Side-chain swaps in a minibinder for a Pseudomonas DUF4352 protein

The surface this binder covered on its target, a DUF4352 domain-containing protein from Pseudomonas, was mostly beta strand, bordered by loops and a short stretch of helix. It mixed aromatic and aliphatic side chains with polar and charged ones. All structures were computed rather than measured, as was every verdict on whether a swap helped, hurt or preserved binding.

Target sequence: MKNEFFLSSKQQKDVSGTANVLIDSLAPFNGVVETFVTNGEEVYVIARQQFDATRSGSLMFNFKTDITNGKHDYETGSGLYIFYNLIEKTDDWEKLTPYPAVYGSGTVTVSFDYAKGTLAVEFDLEVQNNSTEPKLKAIGAFRDVSGLEHVKK

Starting binder, 70 residues: MLRPILRQVLANKGILPWISDEDYEKKKLKVKVVSADGEVTEYIVSPDLDGIEDDVDNGTVYVDLNYERR

Folding the sequences together gives this model.
Amino acid sequence: MKNEFFLSSKQQKDVSGTANVLIDSLAPFNGVVETFVTNGEEVYVIARQQFDATRSGSLMFNFKTDITNGKHDYETGSGLYIFYNLIEKTDDWEKLTPYPAVYGSGTVTVSFDYAKGTLAVEFDLEVQNNSTEPKLKAIGAFRDVSGLEHVKK
Amino acid sequence: MLRPILRQVLANKGILPWISDEDYEKKKLKVKVVSADGEVTEYIVSPDLDGIEDDVDNGTVYVDLNYERR
């Protein structure tokens, strides 16, 4: 019997853009934006890169639709979330090694046009897998992002 | 930061936090979190993510690739 899930495995048809990040001691990330969506209150933008048959990277930025354009401190309570994952697929499990951005460690510069559905982001901050591991300098961007899709709550 | 990790896991599986309840029920995921201390916590991720708070320092997250096929 075929198990049919409704998976949002479909990429958005009209989304475009790129993202990169250089993280100390990690392989460079150069991904393609595959998700750029809003519910009217917040926005997700997600880029992905397949490194080889089983390994990939994913970079996410989440923010409020009413964000002011310009430079922001990356702080607790700002409504800003930057998140990098290293992903390895095995037979039974997808293993994610998360590198969330550290609040208080740097800045994010945002140019968001809600009406046109376009985005550019630059960030210069630190990421860290967990509190026992080193904080890693992370400098990156989302570039030429367009095709913002509105989804129902 | 478990909540941001779960959001990324959901996004990687094509499940956004605002999708319909019907879609969300079809895409329930079994997630295993292994903390930096080696403590293991298992979740079945559901539409009610607001009840999941993370004050545990996380090292690795595993997503069961076969859970959605039951």

In the starting model, the binder's first helix lay across target Y44, M60 and F83, and its third strand paired with the target's backbone at E94 and L96. Each trial made one or two swaps in the incumbent, the best design so far.

When introduced into the starting binder, W18→Q impaired predicted binding. From its loop, the tryptophan had nestled among target V37, T38, N39, Y44, V151 and K153 and hydrogen-bonded to target E42. The variant could not be placed reliably on the target. Glutamine can form hydrogen bonds too, so the broad ring was probably what it failed to replace.

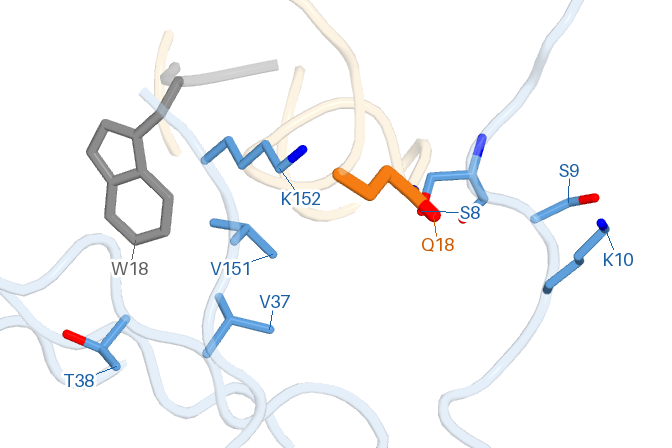
W18→Q overlaid on the earlier pose near target V37, T38 and V151, with the old side chain gray, the new one orange and target residues blue. In every panel, a dashed line is a polar contact in that particular model; the discussion ignores those that don't recur across predictions.

Carrying Y62→T/R70→V, the binder was expected to attach less firmly. Y62, on the third strand, had rested against target W93 and K95, while R70 had no lasting contact. The model offered no dependable pose, and this trial could not apportion the loss between the swaps.

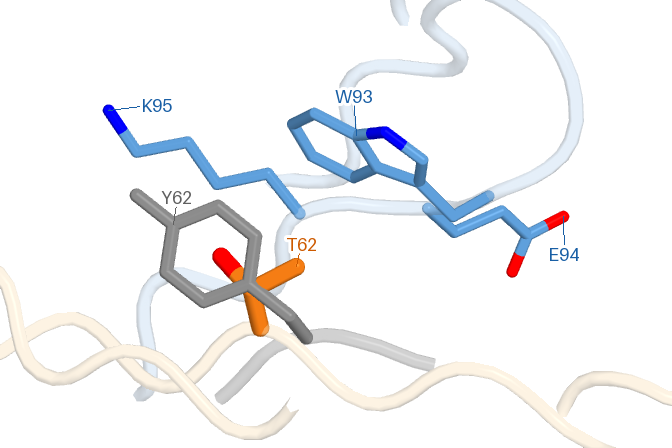
Y62→T beside target W93, E94 and K95.

N12→Y/R69→K had essentially no effect on predicted binding. In the first helix, position 12 traded a hydrogen bond to target S58 for contact with target S58, I87 and L96. In the third helix, position 69 let go of target F5, which binder I19 picked up as the pose shifted. Gains and losses may have cancelled, and the starting design remained the incumbent.

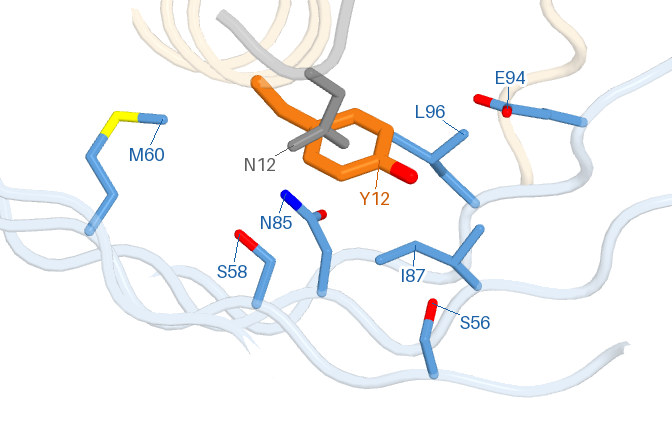
N12→Y near target S58, I87 and L96.

With K13→Y in place, the binder far outperformed the incumbent in the predictions. The first-helix lysine had only grazed target L7, S8 and E94. Tyrosine lay against target E94 and L96 and hydrogen-bonded to E94, apparently suiting a patch that is part greasy and part charged. Binder A11 also gained contact with target M60, and binder N12 a backbone hydrogen bond to target R48. The swap was kept.

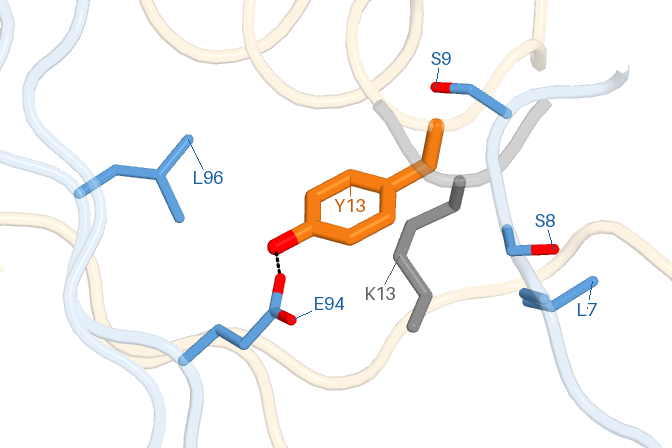
K13→Y among target L7, S8, E94 and L96.

When introduced into this new incumbent, Y13→F impaired modelled binding. Phenylalanine still touched target E94 and L96 and also reached L7, but the hydrogen bond to E94 was gone. The two side chains differ only by a hydroxyl, which suggests that this bond was part of tyrosine's advantage.

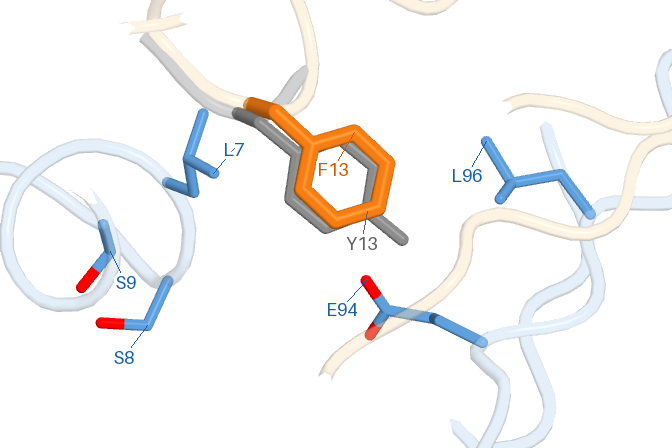
Y13→F among target L7, E94 and L96.

Carrying K26→L, the binder was predicted to hold less firmly. The second-helix lysine had merely brushed target F5, whereas leucine settled against target F5 and F6. Binder Y24 also reached target F6, but binder Q8 lost target M60. The new hydrophobic contact may have come at the expense of the first helix's fit.

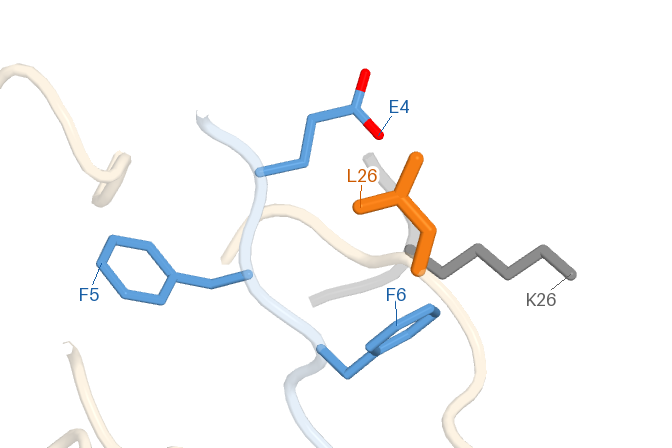
K26→L next to target E4, F5 and F6.

L29→A/L65→R sharply weakened predicted binding and left no trustworthy pose. L65, in the third helix, had sat among target K89, D92, W93 and E94, with a backbone hydrogen bond to D92. L29, in the first strand, had no consistent target contact. Arginine may have fitted poorly, or alanine may have loosened the binder's own fold.

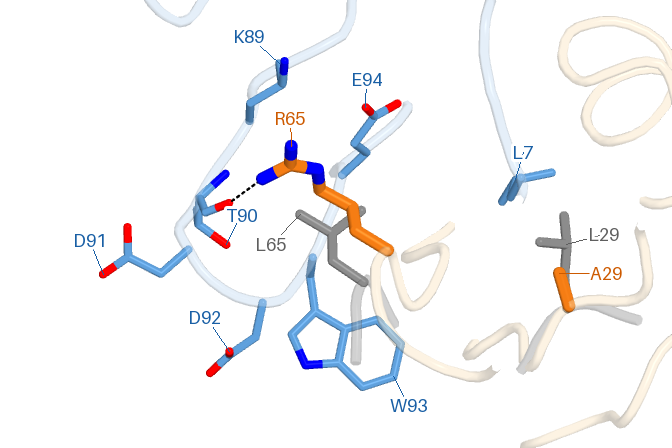
L29→A/L65→R, with target K89, D92, W93 and E94.

With M1→L in place, the binder was computed to outperform the incumbent by a wide margin, and the swap was carried forward. The terminal methionine had touched target Y103, while leucine found no steady partner. Elsewhere, binder I5 gained target P100, binder T60 gained target T97, and binder Q8 hydrogen-bonded to target N85. Binder R7 lost its salt bridge to target E42 and its hydrogen bond to target Y44. The benefit therefore seemed indirect.

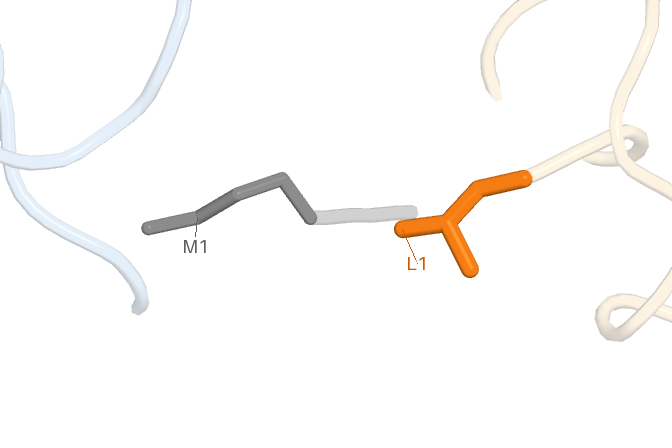
M1→L, with the old binder overlaid on the new pose and no target residue near enough to draw.

When introduced into this binder, V63→Y severely impaired predicted binding. The third-strand valine had shared a backbone hydrogen bond with target E94, and the variant had no credible placement. A bulky ring may have kept the two strands from pairing.

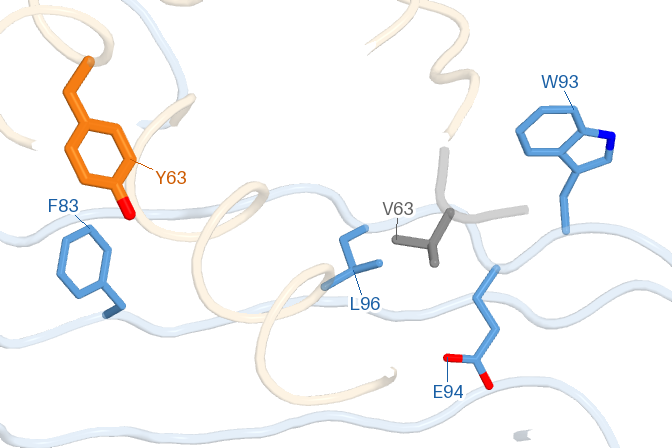
V63→Y overlaid on the earlier pose near target F83, W93, E94 and L96.

Carrying G59→N, the binder was expected to grip less firmly. This third-strand position kept its backbone hydrogen bond to target N129, but binder I5 lost target F83. Glycine allows backbone shapes that other residues resist, which might have mattered, though the local contacts did not explain the loss.

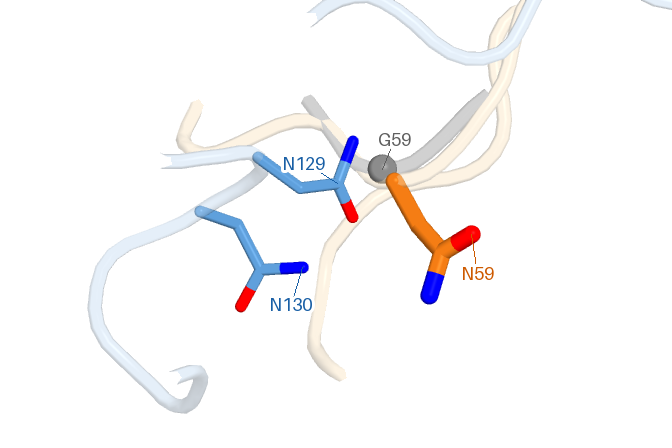
G59→N beside target N129 and N130.

V9→A/N12→G greatly weakened modelled binding. Binder V9 had touched target L96, and N12 had hydrogen-bonded to target R48 and S58. In a shifted pose, alanine met target F83 and made a backbone hydrogen bond to target N85, while glycine made one to target S58. Binder I5 lost target P98 and P100, and binder Q8 lost its bond to target N85. Despite some new contacts, shrinking both side chains seemed to unseat the first helix.

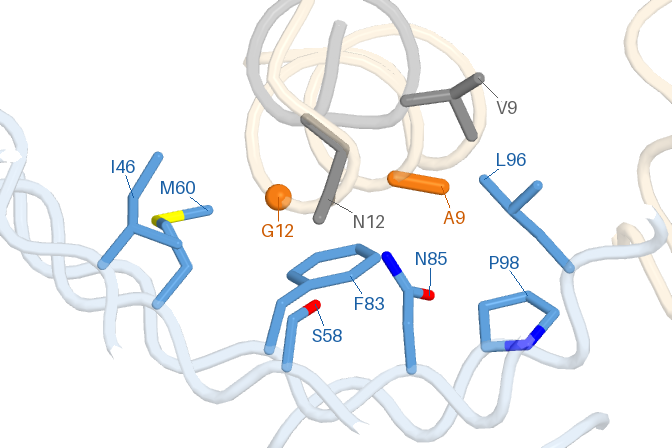
V9→A/N12→G near target S58, F83, N85 and L96.

With Y62→W in place, the binder roughly matched the incumbent in predicted binding. Tryptophan leaned on target W93 and K95 just as tyrosine had. The larger ring found no new partner, and the swap was not kept.

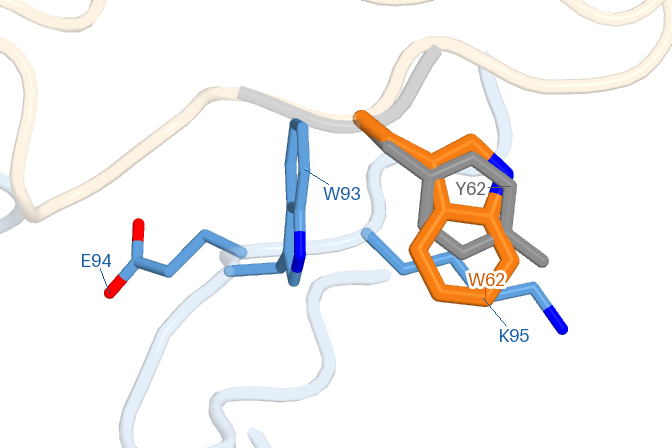
Y62→W beside target W93, E94 and K95.

When introduced together, N58→V/E68→I improved predicted binding, and both swaps joined the incumbent. Loop position 58 skimmed target P98, N129 and N130 before and after. In the third helix, glutamate had lacked a steady partner, while isoleucine reached target F6, although binder Y13 lost target L96. A hydrophobic side chain against that phenyl ring is a plausible source of the gain, but neither swap was tested alone.

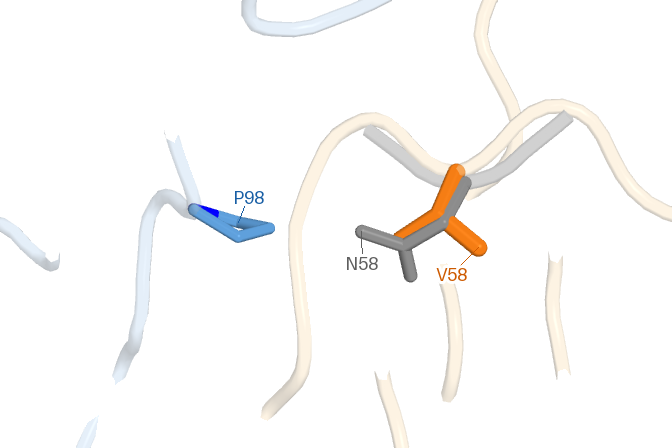
N58→V near target P98.

Carrying V63→M, the binder was predicted to attach less firmly. The backbone bond to target E94 survived and binder V9 gained contact with target L96, but binder I5 lost target P100 and binder T60 lost target K95. Taken with the tyrosine result, this suggested that compact, strand-favoring valine fitted better than larger side chains.

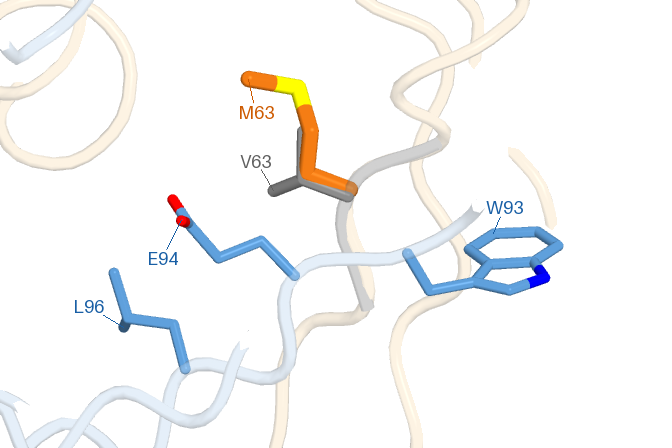
V63→M beside target W93, E94 and L96.

I5→V left computed binding about the same and was not adopted. The first-helix isoleucine had spanned target F83, P98 and P100, while the shorter valine reached only P98. The other two contacts appeared dispensable here, a reason for caution in blaming earlier setbacks on their loss.

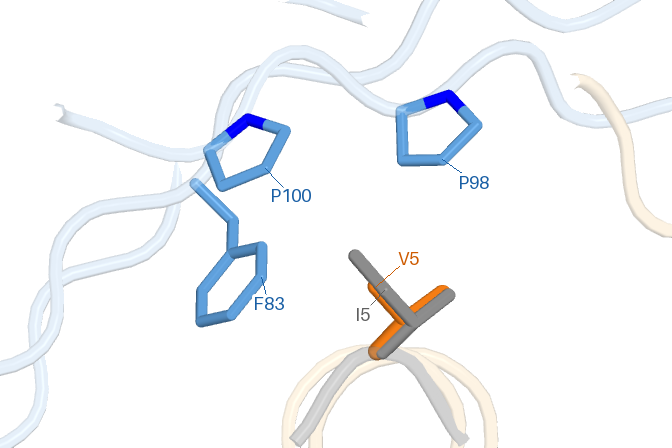
I5→V near target F83, P98 and P100.

With A11→S in place, the binder was modelled as level with the incumbent, which stayed. Alanine, in the first helix, had touched target Y44 and M60. Serine kept only Y44, while binder W18 gained target V37. Either small side chain seemed acceptable.

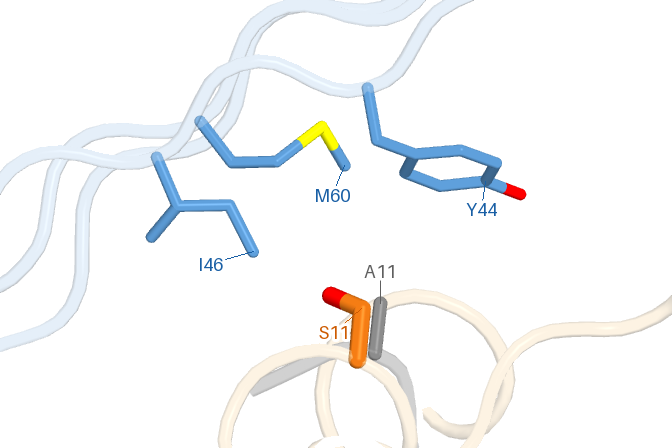
A11→S near target Y44, I46 and M60.

When introduced alone, Y62→T had no appreciable effect on predicted binding and was not retained. Threonine preserved the contacts with target W93 and K95, although binder Y13, K26 and K27 lost target F6, N3 and F5, respectively. This cast suspicion on R70→V in the earlier pair, but the incumbent had changed in between, so the comparison was imperfect.

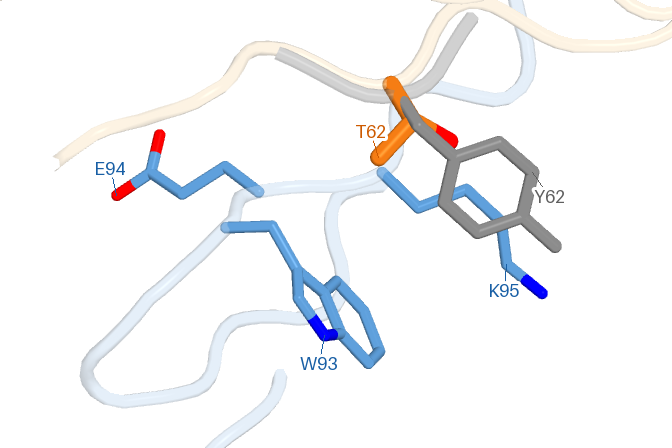
Y62→T with target W93, E94 and K95.

Carrying V61→E/R69→H, the binder was expected to hold less firmly. Glutamate kept the third strand's backbone bond to target L96 and added contact with target P98. Histidine hydrogen-bonded to target N3, where arginine had hardly reached target M1 and K2. Binder Y13, K26 and K27 again lost their contacts near the target's N terminus. A charge beside nonpolar residues may have been costly, though the two swaps were not separated.

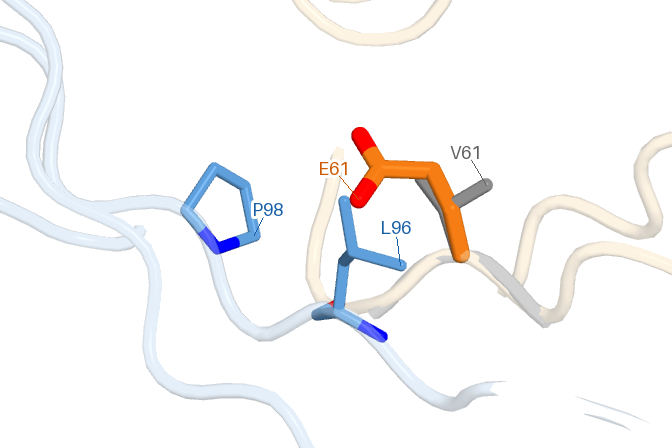
V61→E beside target L96 and P98.

The best design in the series carried M1→L/K13→Y/N58→V/E68→I. It ranked far above the start in predicted binding, and its interface was modelled with confidence.

Final binder: LLRPILRQVLANYGILPWISDEDYEKKKLKVKVVSADGEVTEYIVSPDLDGIEDDVDVGTVYVDLNYIRR

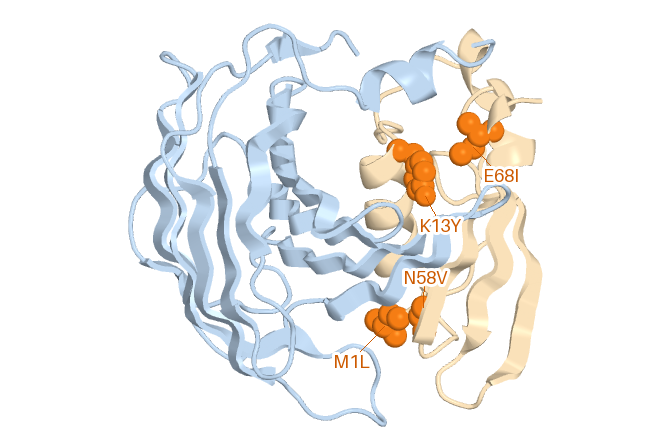
The whole final complex, with the target pale blue, the binder pale orange and side chains that differ from the start as orange spheres.

The predictions favored a binder that laid a helix across target Y44, M60 and F83 and paired a strand with target E94 and L96. On the binder, the clearest preferences were tyrosine at 13, offering a ring and a hydroxyl to target E94, and tryptophan at 18, covering the patch around target Y44 and V151. The pairing strand did best with glycine at 59 and valine at 63, and leucine beat methionine at 1 without a steady contact of its own. Paired swaps gave less certain support for aliphatic side chains at binder positions 58, 61, 65 and 68, the last facing target F6.

Binder positions 5, 11 and 62 tolerated the single swaps tried. The predictions argued against extra bulk at 63, leucine at 26, shrinking 9 and 12 together and, more tentatively, charge at 61 or 65. Added contact alone was a poor guide, since several variants found new partners and still fell behind.